Target, an ABM domain-containing protein from Dictyostelium: MSSTQQVNVLAIASCKPEFTQEFIEFFKTIVKESRKEKGMIKYDLNQDSVNPNVFYVCEEYKSMADFEFHKTTPHFLSMVKYVEGKVESLEIKLMKPIE

Starting antibody Fv (chains H: and L:, each numbered sequentially; target residues carry no prefix): VH: QVQLVQSGAEVKKPGSSVKVSCKASGGTFRLIFISWVRQAPGQGLEWMGWIYTMFGVTNYAQKFQGRVIITADESSNTAYMELNSLKSEDTAVYYCAKIELEVDPDDPPPVTMIMDIWGQGTMVTVSS VL: DIVLTQTPLSLPVSLGDQASISCRSSQSLTYSDDFTFLHWYLQKPGQSPKLLIYKASDRFSGVPDRFSGSGSGTDFTLKISRVEAEDLGVYFCSQGFGAPPFTFGAGTKLELK

Backbone model:
């Protein structure tokens, strides 16, 4: 598999209800910093239409190397610390675009 | 309190590889970072890399890029450091350590890392 | 790369002395008044390193209050108000920021005269 192939990621987080608004405000900063990355094509935070404490992060990276780089950034690491104790579940789906 | 217990000492020949284990005991293995640091006899500390255990995300010091492979097995609460193409200057004590993240809660992008729990060390001797 | 320069490399003392160890960084390690990326570790003879001070001035759990850290920007100091036998060993400053995430000073050996 080519290391230059685009990588799409879907992160699904279920936040504890008492942290829902705080989570939104915190993640606005993460979105802003993530979009500055050279290898970032898309980084969007979405809230579930029915369950306000469920969030989807839609991510598109130019390559697997760019996805790995994202996970070493200060804003990614800050997010890792932030979600500790505030998120009930987290699911990560790695995907490839269909042409 | 979590403790990190490392595998035993190893004697290796130049050109071979070594794989050191680091098992978390006395607690739960969770979303944590494990760092690897080495110390040649009579010398200072040299950071090699870390792994975030949930995603297998690694970050390697440039000096070791291409020679070091850090992995983790969440089911056994064990991290591994493999160093390839060993040379005599790789003779050192190899430590694993748990990284704790410190953030500025008022301005979240700033992150600093501390190593708050260390393994006992593993002596790796490279000689013919 | 962030380079940390410790002085002195060897610090002979008598028990009860005050000791002072310097760490200078090639670039600022202070993000805000309260947030500094400089940490201190102690390695006693035959032991693993142990965290002593983090964020320049915060004592880690169980560290006696005779240890104090200070400094900001590029210049940092570790002080021991009265050296005890269990304080002997090698002190390392470390940064936990940027690329690479960790670098260490060369160490300062605190030893008896």

Nothing here was measured: all structures and effects on binding are a model's predictions.

## Step 1: CDR-H2

H:Y52T replaced a tyrosine that rested on Val80, in a target helix. Predicted affinity was lower, and the baseline stayed. The variant could not be placed reliably; threonine was perhaps too short to cover the valine.

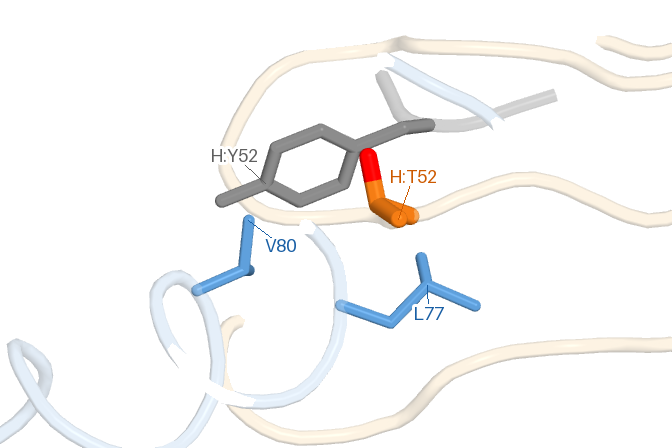
H:Y52T near Leu77 and Val80, with the old side chain gray, the new one orange and target residues blue. Dashes in these pictures mark polar contacts in a single prediction; some don't hold up in repeat predictions, and the text doesn't count them.

## Step 2: CDR-H2 and CDR-H3

H:N59E/H:P109S changed residues lying against Thr72 and Thr29, respectively. The pair was predicted to be neutral and was not kept. Neither newcomer held a contact, but the binder shifted and H:Phe55 reached Val80 and Leu90, possibly compensating.

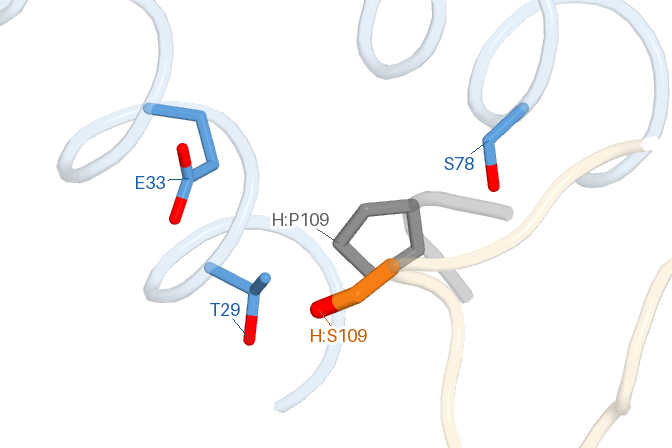
H:P109S with Thr29, Glu33 and Ser78.

## Step 3: Three heavy-chain sites

H:V57D/H:E100D/H:M113F altered a valine against Lys71, a glutamate salt-bridged to Lys81 and a methionine on Leu77. Predicted affinity hardly moved, so the baseline stood. In a shifted pose, both aspartates paired with the lysines but lay near like charges, Glu68 and Glu84, while H:Phe113 only grazed Leu77. Gains and losses probably cancelled.

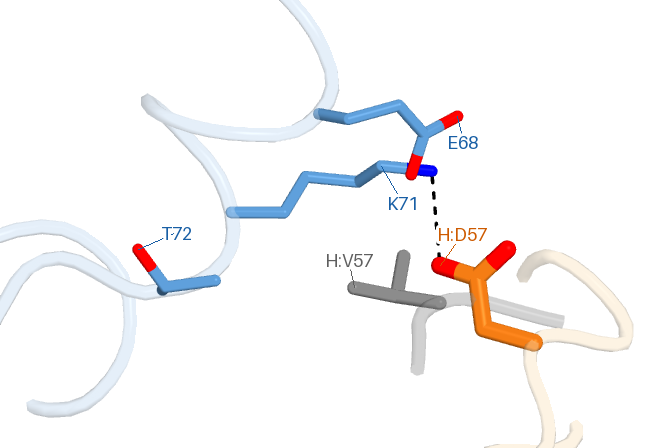
H:V57D with Glu68, Lys71 and Thr72.

## Step 4: CDR-H2 and CDR-H3

H:V57T/H:P108V changed the valine on Lys71 and a proline that touched Phe26 and hydrogen-bonded through its backbone to Ser78. Predicted affinity was higher, and this became the baseline. H:Thr57 kept valine's shape and packing while adding a hydrogen bond to Lys71. H:Val108 lay against both Phe26 and Thr29. Either could explain the gain.

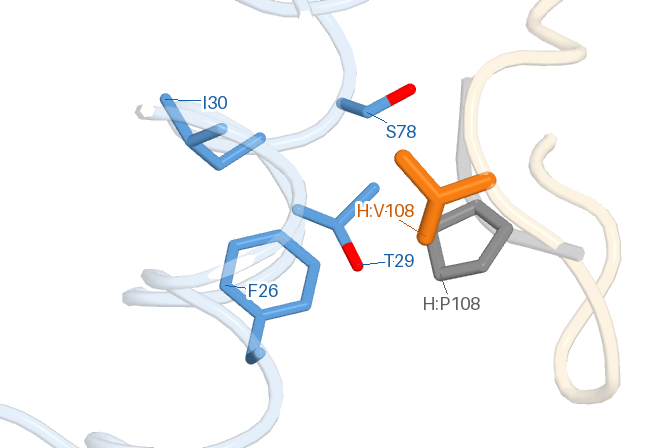
H:P108V with Phe26, Thr29, Ile30 and Ser78.

## Step 5: Both chains

H:F55I/H:E100K/L:G98L replaced a ring on Phe76 and Ile92, the acidic partner of Lys81, and a glycine grazing Leu77. The set was computed to be strongly unfavorable and was dropped. No dependable pose emerged. Repulsion between H:Lys100 and Lys81 is a plausible cause, though the other mutations may have contributed.

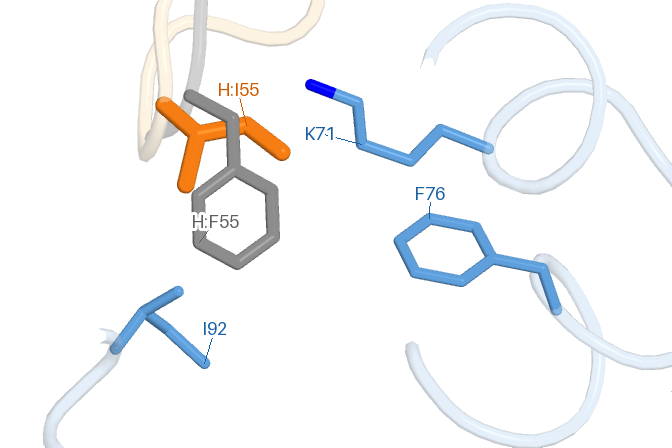
H:F55I overlaid on the earlier pose, with Lys71, Phe76 and Ile92.

## Step 6: CDR-H2 and CDR-H3

H:W50R/H:L101P exchanged a tryptophan skimming Lys71 and Thr72 and a leucine nestled against Leu77, Val80 and Lys81. Predicted affinity was much lower, and the pair was discarded. The binding mode became uncertain. Arginine may have repelled Lys71, or proline may have distorted the loop and sacrificed leucine's packing.

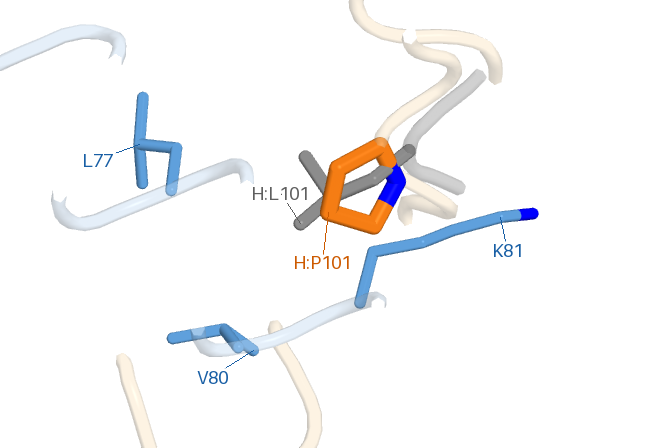
H:L101P with Leu77, Val80 and Lys81.

## Step 7: CDR-L1

L:D33E lengthened an acidic residue with no lasting target contact. It was predicted to be tolerated but was not adopted. Glutamate also stayed clear of the target, presumably leaving the interface unchanged.

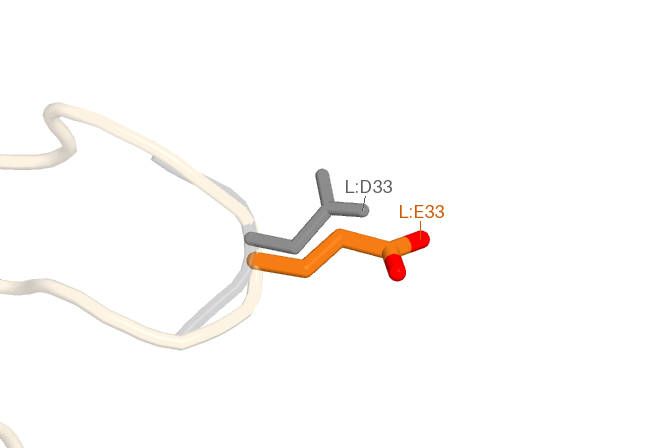
L:D33E, with no target residue close enough to draw.

## Step 8: Neighbors in CDR-H3

H:E100I/H:L101F replaced the glutamate paired with Lys81 and the leucine on Leu77, Val80 and Lys81. The combination was predicted to be severely damaging, leaving the baseline in place. The model found no convincing complex. Isoleucine cannot form the salt bridge, and phenylalanine may have been too bulky for leucine's place.

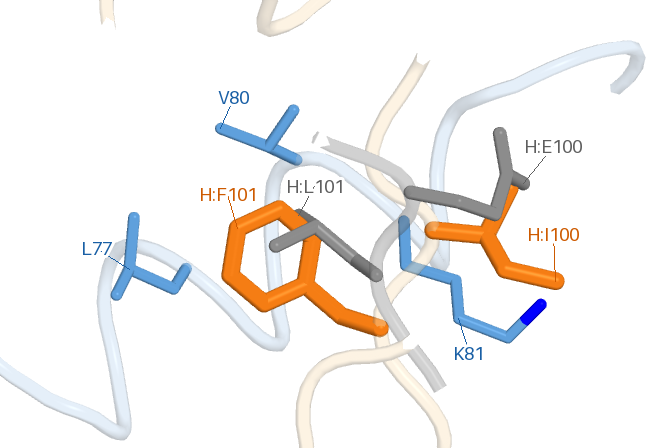
H:E100I/H:L101F with Leu77, Val80 and Lys81.

## Step 9: CDR-H3 and CDR-L3

H:P109N/L:F97R/L:A99G changed a proline that touched Pro74 and His75 and made a backbone hydrogen bond to Ser78, a phenylalanine without steady contacts, and an alanine brushing Thr72. The trio was computed to be favorable and became the baseline. The new residues made little contact, H:Asn109 just reaching Glu33 and Pro74. However, H:Val108 gained Ile30 and a backbone hydrogen bond to Ser78, and H:Met54 met Leu90. Removing proline may have let the loop settle, though no mutation was tested alone.

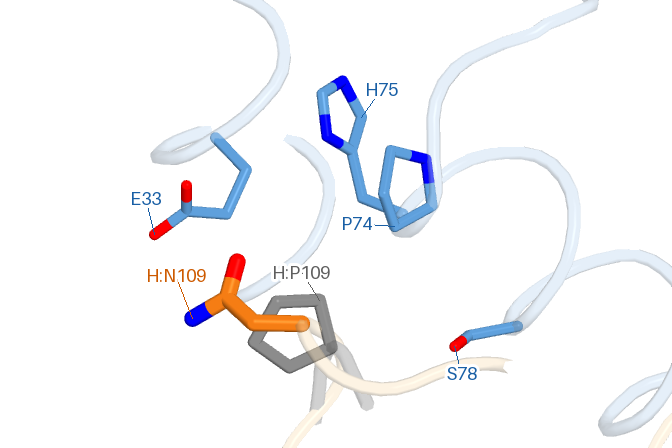
H:P109N with Glu33, Pro74, His75 and Ser78.

## Step 10: CDR-L2 and CDR-L3

L:F60Y/L:G98A enlarged a phenylalanine that stayed off the target and a glycine at the fringe of Thr72 and Leu77. With predicted affinity about level, the baseline was retained. Contacts were unchanged, suggesting room for the added hydroxyl and methyl but little for them to do.

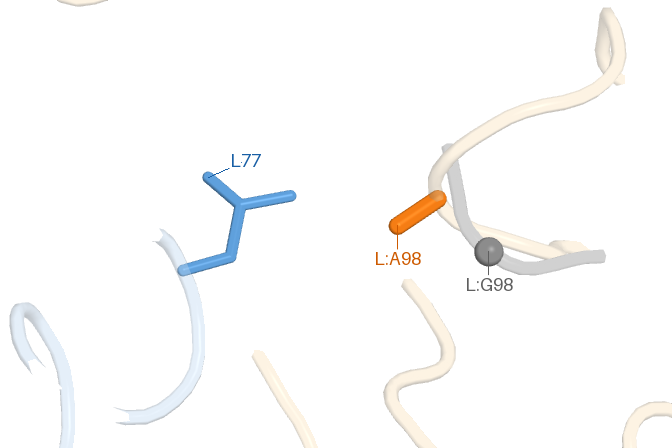
L:G98A with Leu77.

## Step 11: CDR-L3

L:P100K replaced a proline that held no target contact. This was predicted to be advantageous and was carried forward. Lysine made no steady contact either; elsewhere, H:Asn59 gained Thr72 and H:Phe55 lost Lys71. The contacts offer no clear explanation.

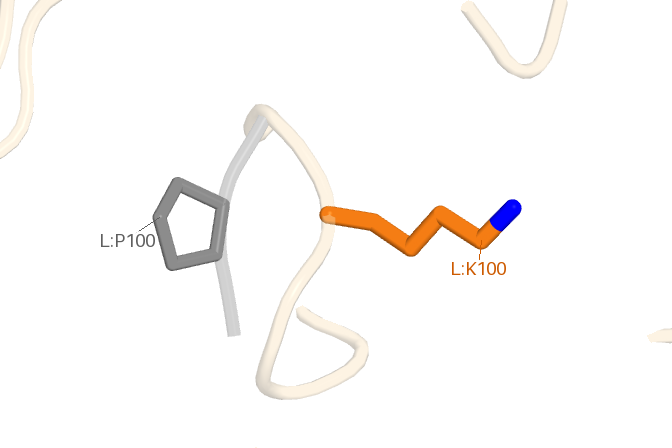
L:P100K, with the earlier binder overlaid on the new pose and no target residue close enough to draw.

## Step 12: CDR-L1

L:D33E was tried on the updated baseline, where the aspartate still lacked a partner. Predicted affinity was again essentially unchanged, and aspartate was kept. Glutamate likewise found no partner, consistent with a site outside the interface.

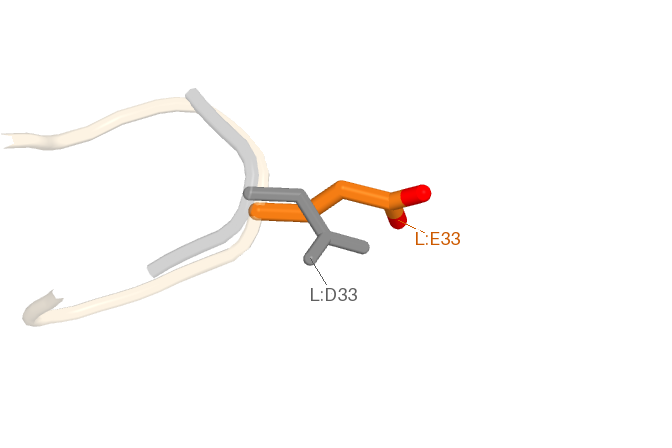
L:D33E, with no target residue near enough to show.

## Step 13: Neighbors in CDR-H3

H:V108Q/H:N109L changed the valine set among Phe26, Ile30, His75 and Ser78 and the asparagine skirting Glu33 and Pro74. The pair was predicted to be tolerated, without displacing the baseline. Glutamine retained only Phe26 and the backbone bond to Ser78, while leucine covered Thr29, Glu33 and His75. One position apparently recovered what the other lost.

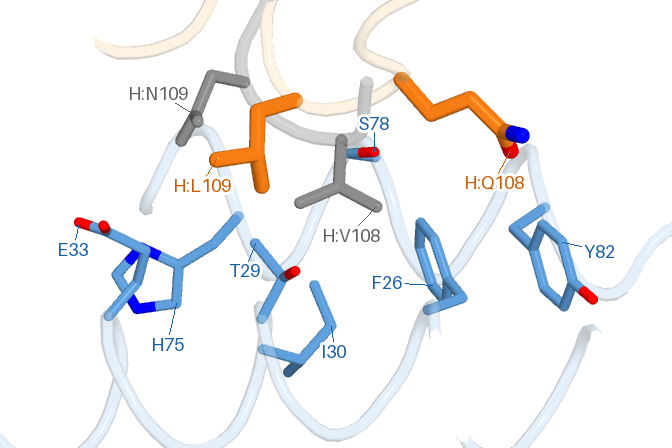
H:V108Q/H:N109L, with the earlier binder overlaid on the new pose, near Phe26, Thr29, Ile30, Glu33, His75, Ser78 and Tyr82.

## Step 14: CDR-H1 and CDR-H3

H:F33L/H:P110Y replaced a ring on Leu77 and Val80 and a proline at the edge of Ser78. The computed effect was neutral, and neither was kept. Both new residues made only glancing contact. H:Trp50 reached Leu77 and H:Asn109 hydrogen-bonded to Glu33, perhaps offsetting the lost packing.

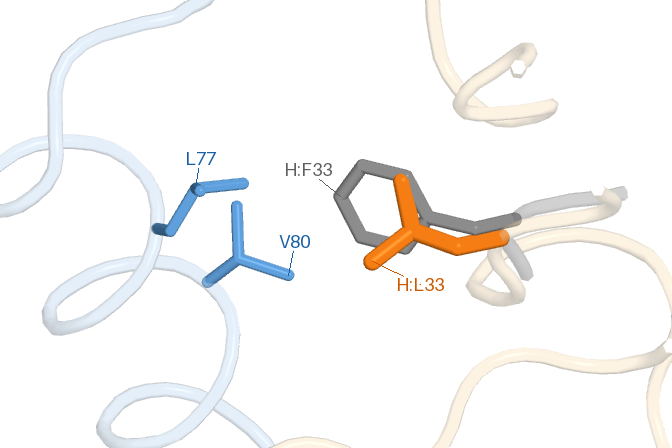
H:F33L with Leu77 and Val80.

## Step 15: CDR-H2 and CDR-H3

H:T57E/H:N109L replaced the threonine bonded to Lys71 and the asparagine near Glu33 and Pro74. Predicted affinity was far lower, so the baseline remained. The variant's placement was unreliable. Since H:Leu109 had been tolerated in step 13, suspicion falls on glutamate, close to Glu68. Aspartate was tolerated here in step 3, so length may have mattered as well as charge.

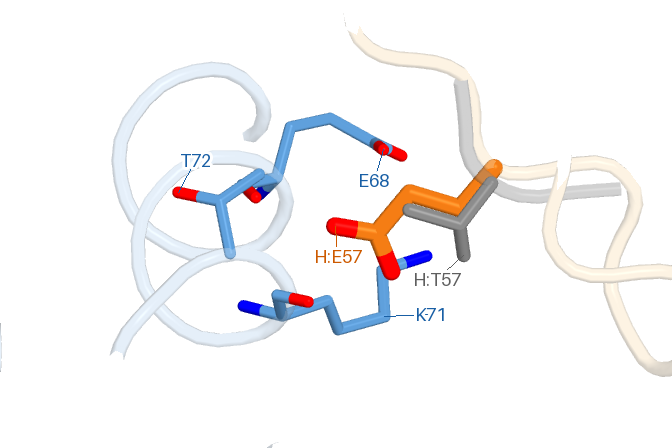
H:T57E overlaid on the earlier pose, with Glu68, Lys71 and Thr72.

## Step 16: Both chains

H:T57I/H:N109F/L:G99S changed the same threonine and asparagine, plus a glycine now skimming Thr72, Pro74 and Leu77. The set was predicted to be highly damaging and was rejected. Isoleucine touched Lys71 and Phe76, phenylalanine lay on Glu33, and serine bonded to the Thr72 backbone. Yet position 57 lost its hydrogen bond, H:Asn59 left Thr72 and H:Val108 left Ile30. The added bulk may have unseated established contacts.

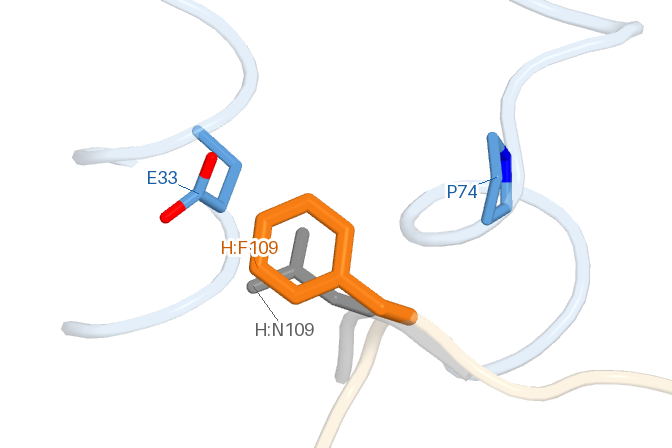
H:N109F with Glu33 and Pro74.

## Step 17: CDR-H1 and CDR-H2

H:L31N/H:F55L replaced a leucine with no steady partner and the phenylalanine on Phe76 and Ile92. Predicted affinity was higher, making this the baseline. H:Asn31 stayed off the target, and H:Leu55 kept Phe76 but lost Ile92. Leucine may have fitted more comfortably, but the contacts do not account for the gain.

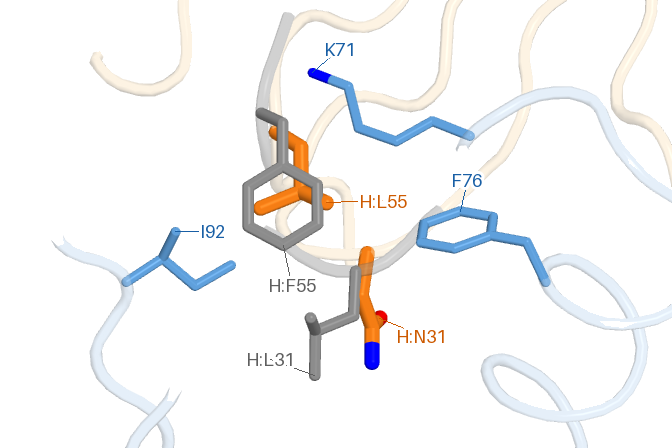
H:L31N/H:F55L with Lys71, Phe76 and Ile92.

## Step 18: CDR-H3 and CDR-L3

H:N109Y/L:G99N enlarged the asparagine near Glu33 and Pro74 and the glycine bordering Thr72, Pro74 and Leu77. The pair was computed to be very unfavorable and was not kept. Tyrosine hydrogen-bonded to Glu33 and asparagine met Pro74, but H:Trp50 and H:Asn59 lost Thr72, and H:Val108 lost its packing on Ser78. As in step 16, crowding at either site may have been responsible.

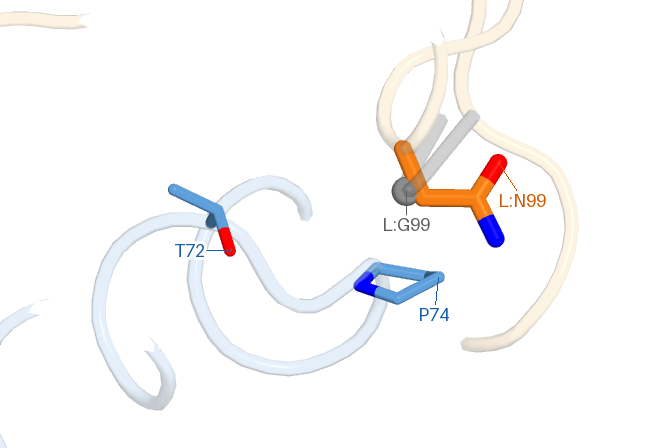
L:G99N with Thr72 and Pro74.

## The resulting design

The best design came from step 17 and carried H:L31N/H:F55L/H:V57T/H:P108V/H:P109N and L:F97R/L:A99G/L:P100K. Its interface was modelled with confidence, and its predicted affinity was much higher than at the start.

Final sequence: VH: QVQLVQSGAEVKKPGSSVKVSCKASGGTFRNIFISWVRQAPGQGLEWMGWIYTMLGTTNYAQKFQGRVIITADESSNTAYMELNSLKSEDTAVYYCAKIELEVDPDDVNPVTMIMDIWGQGTMVTVSS VL: DIVLTQTPLSLPVSLGDQASISCRSSQSLTYSDDFTFLHWYLQKPGQSPKLLIYKASDRFSGVPDRFSGSGSGTDFTLKISRVEAEDLGVYFCSQGRGGKPFTFGAGTKLELK

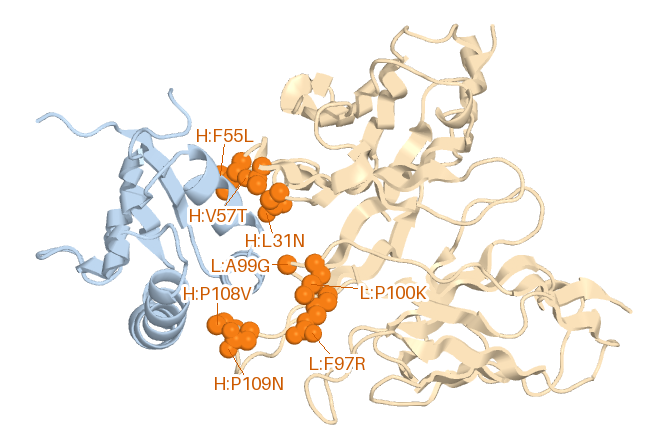
The final complex, with the target pale blue, the binder pale orange and mutated side chains as orange spheres.

## What the target wants

The predictions favored a heavy-chain grip on the target's helices. Hydrophobic side chains covered Leu77 and Val80: H:Phe33, H:Tyr52, H:Leu101, H:Val111 and H:Met113. Compact nonpolar residues suited the flanks, with H:Val108 among Phe26, Thr29, Ile30, His75 and Ser78, and H:Leu55 on Phe76. H:Trp50 and H:Asn59 rested on Thr72. The two target lysines were best served by an acid at H:100 for Lys81 and a small hydrogen-bonding threonine at H:57 for Lys71.

The predictions argued against shrinking H:Tyr52 to threonine. Less certainly, because these mutations came in groups, they disfavored losing the acid at H:100, proline or phenylalanine at H:101, arginine at H:50, isoleucine at H:55, glutamate or isoleucine at H:57, and an aromatic at H:109 combined with a larger residue at L:99. New contacts at the rim were a poor trade when established ones were lost.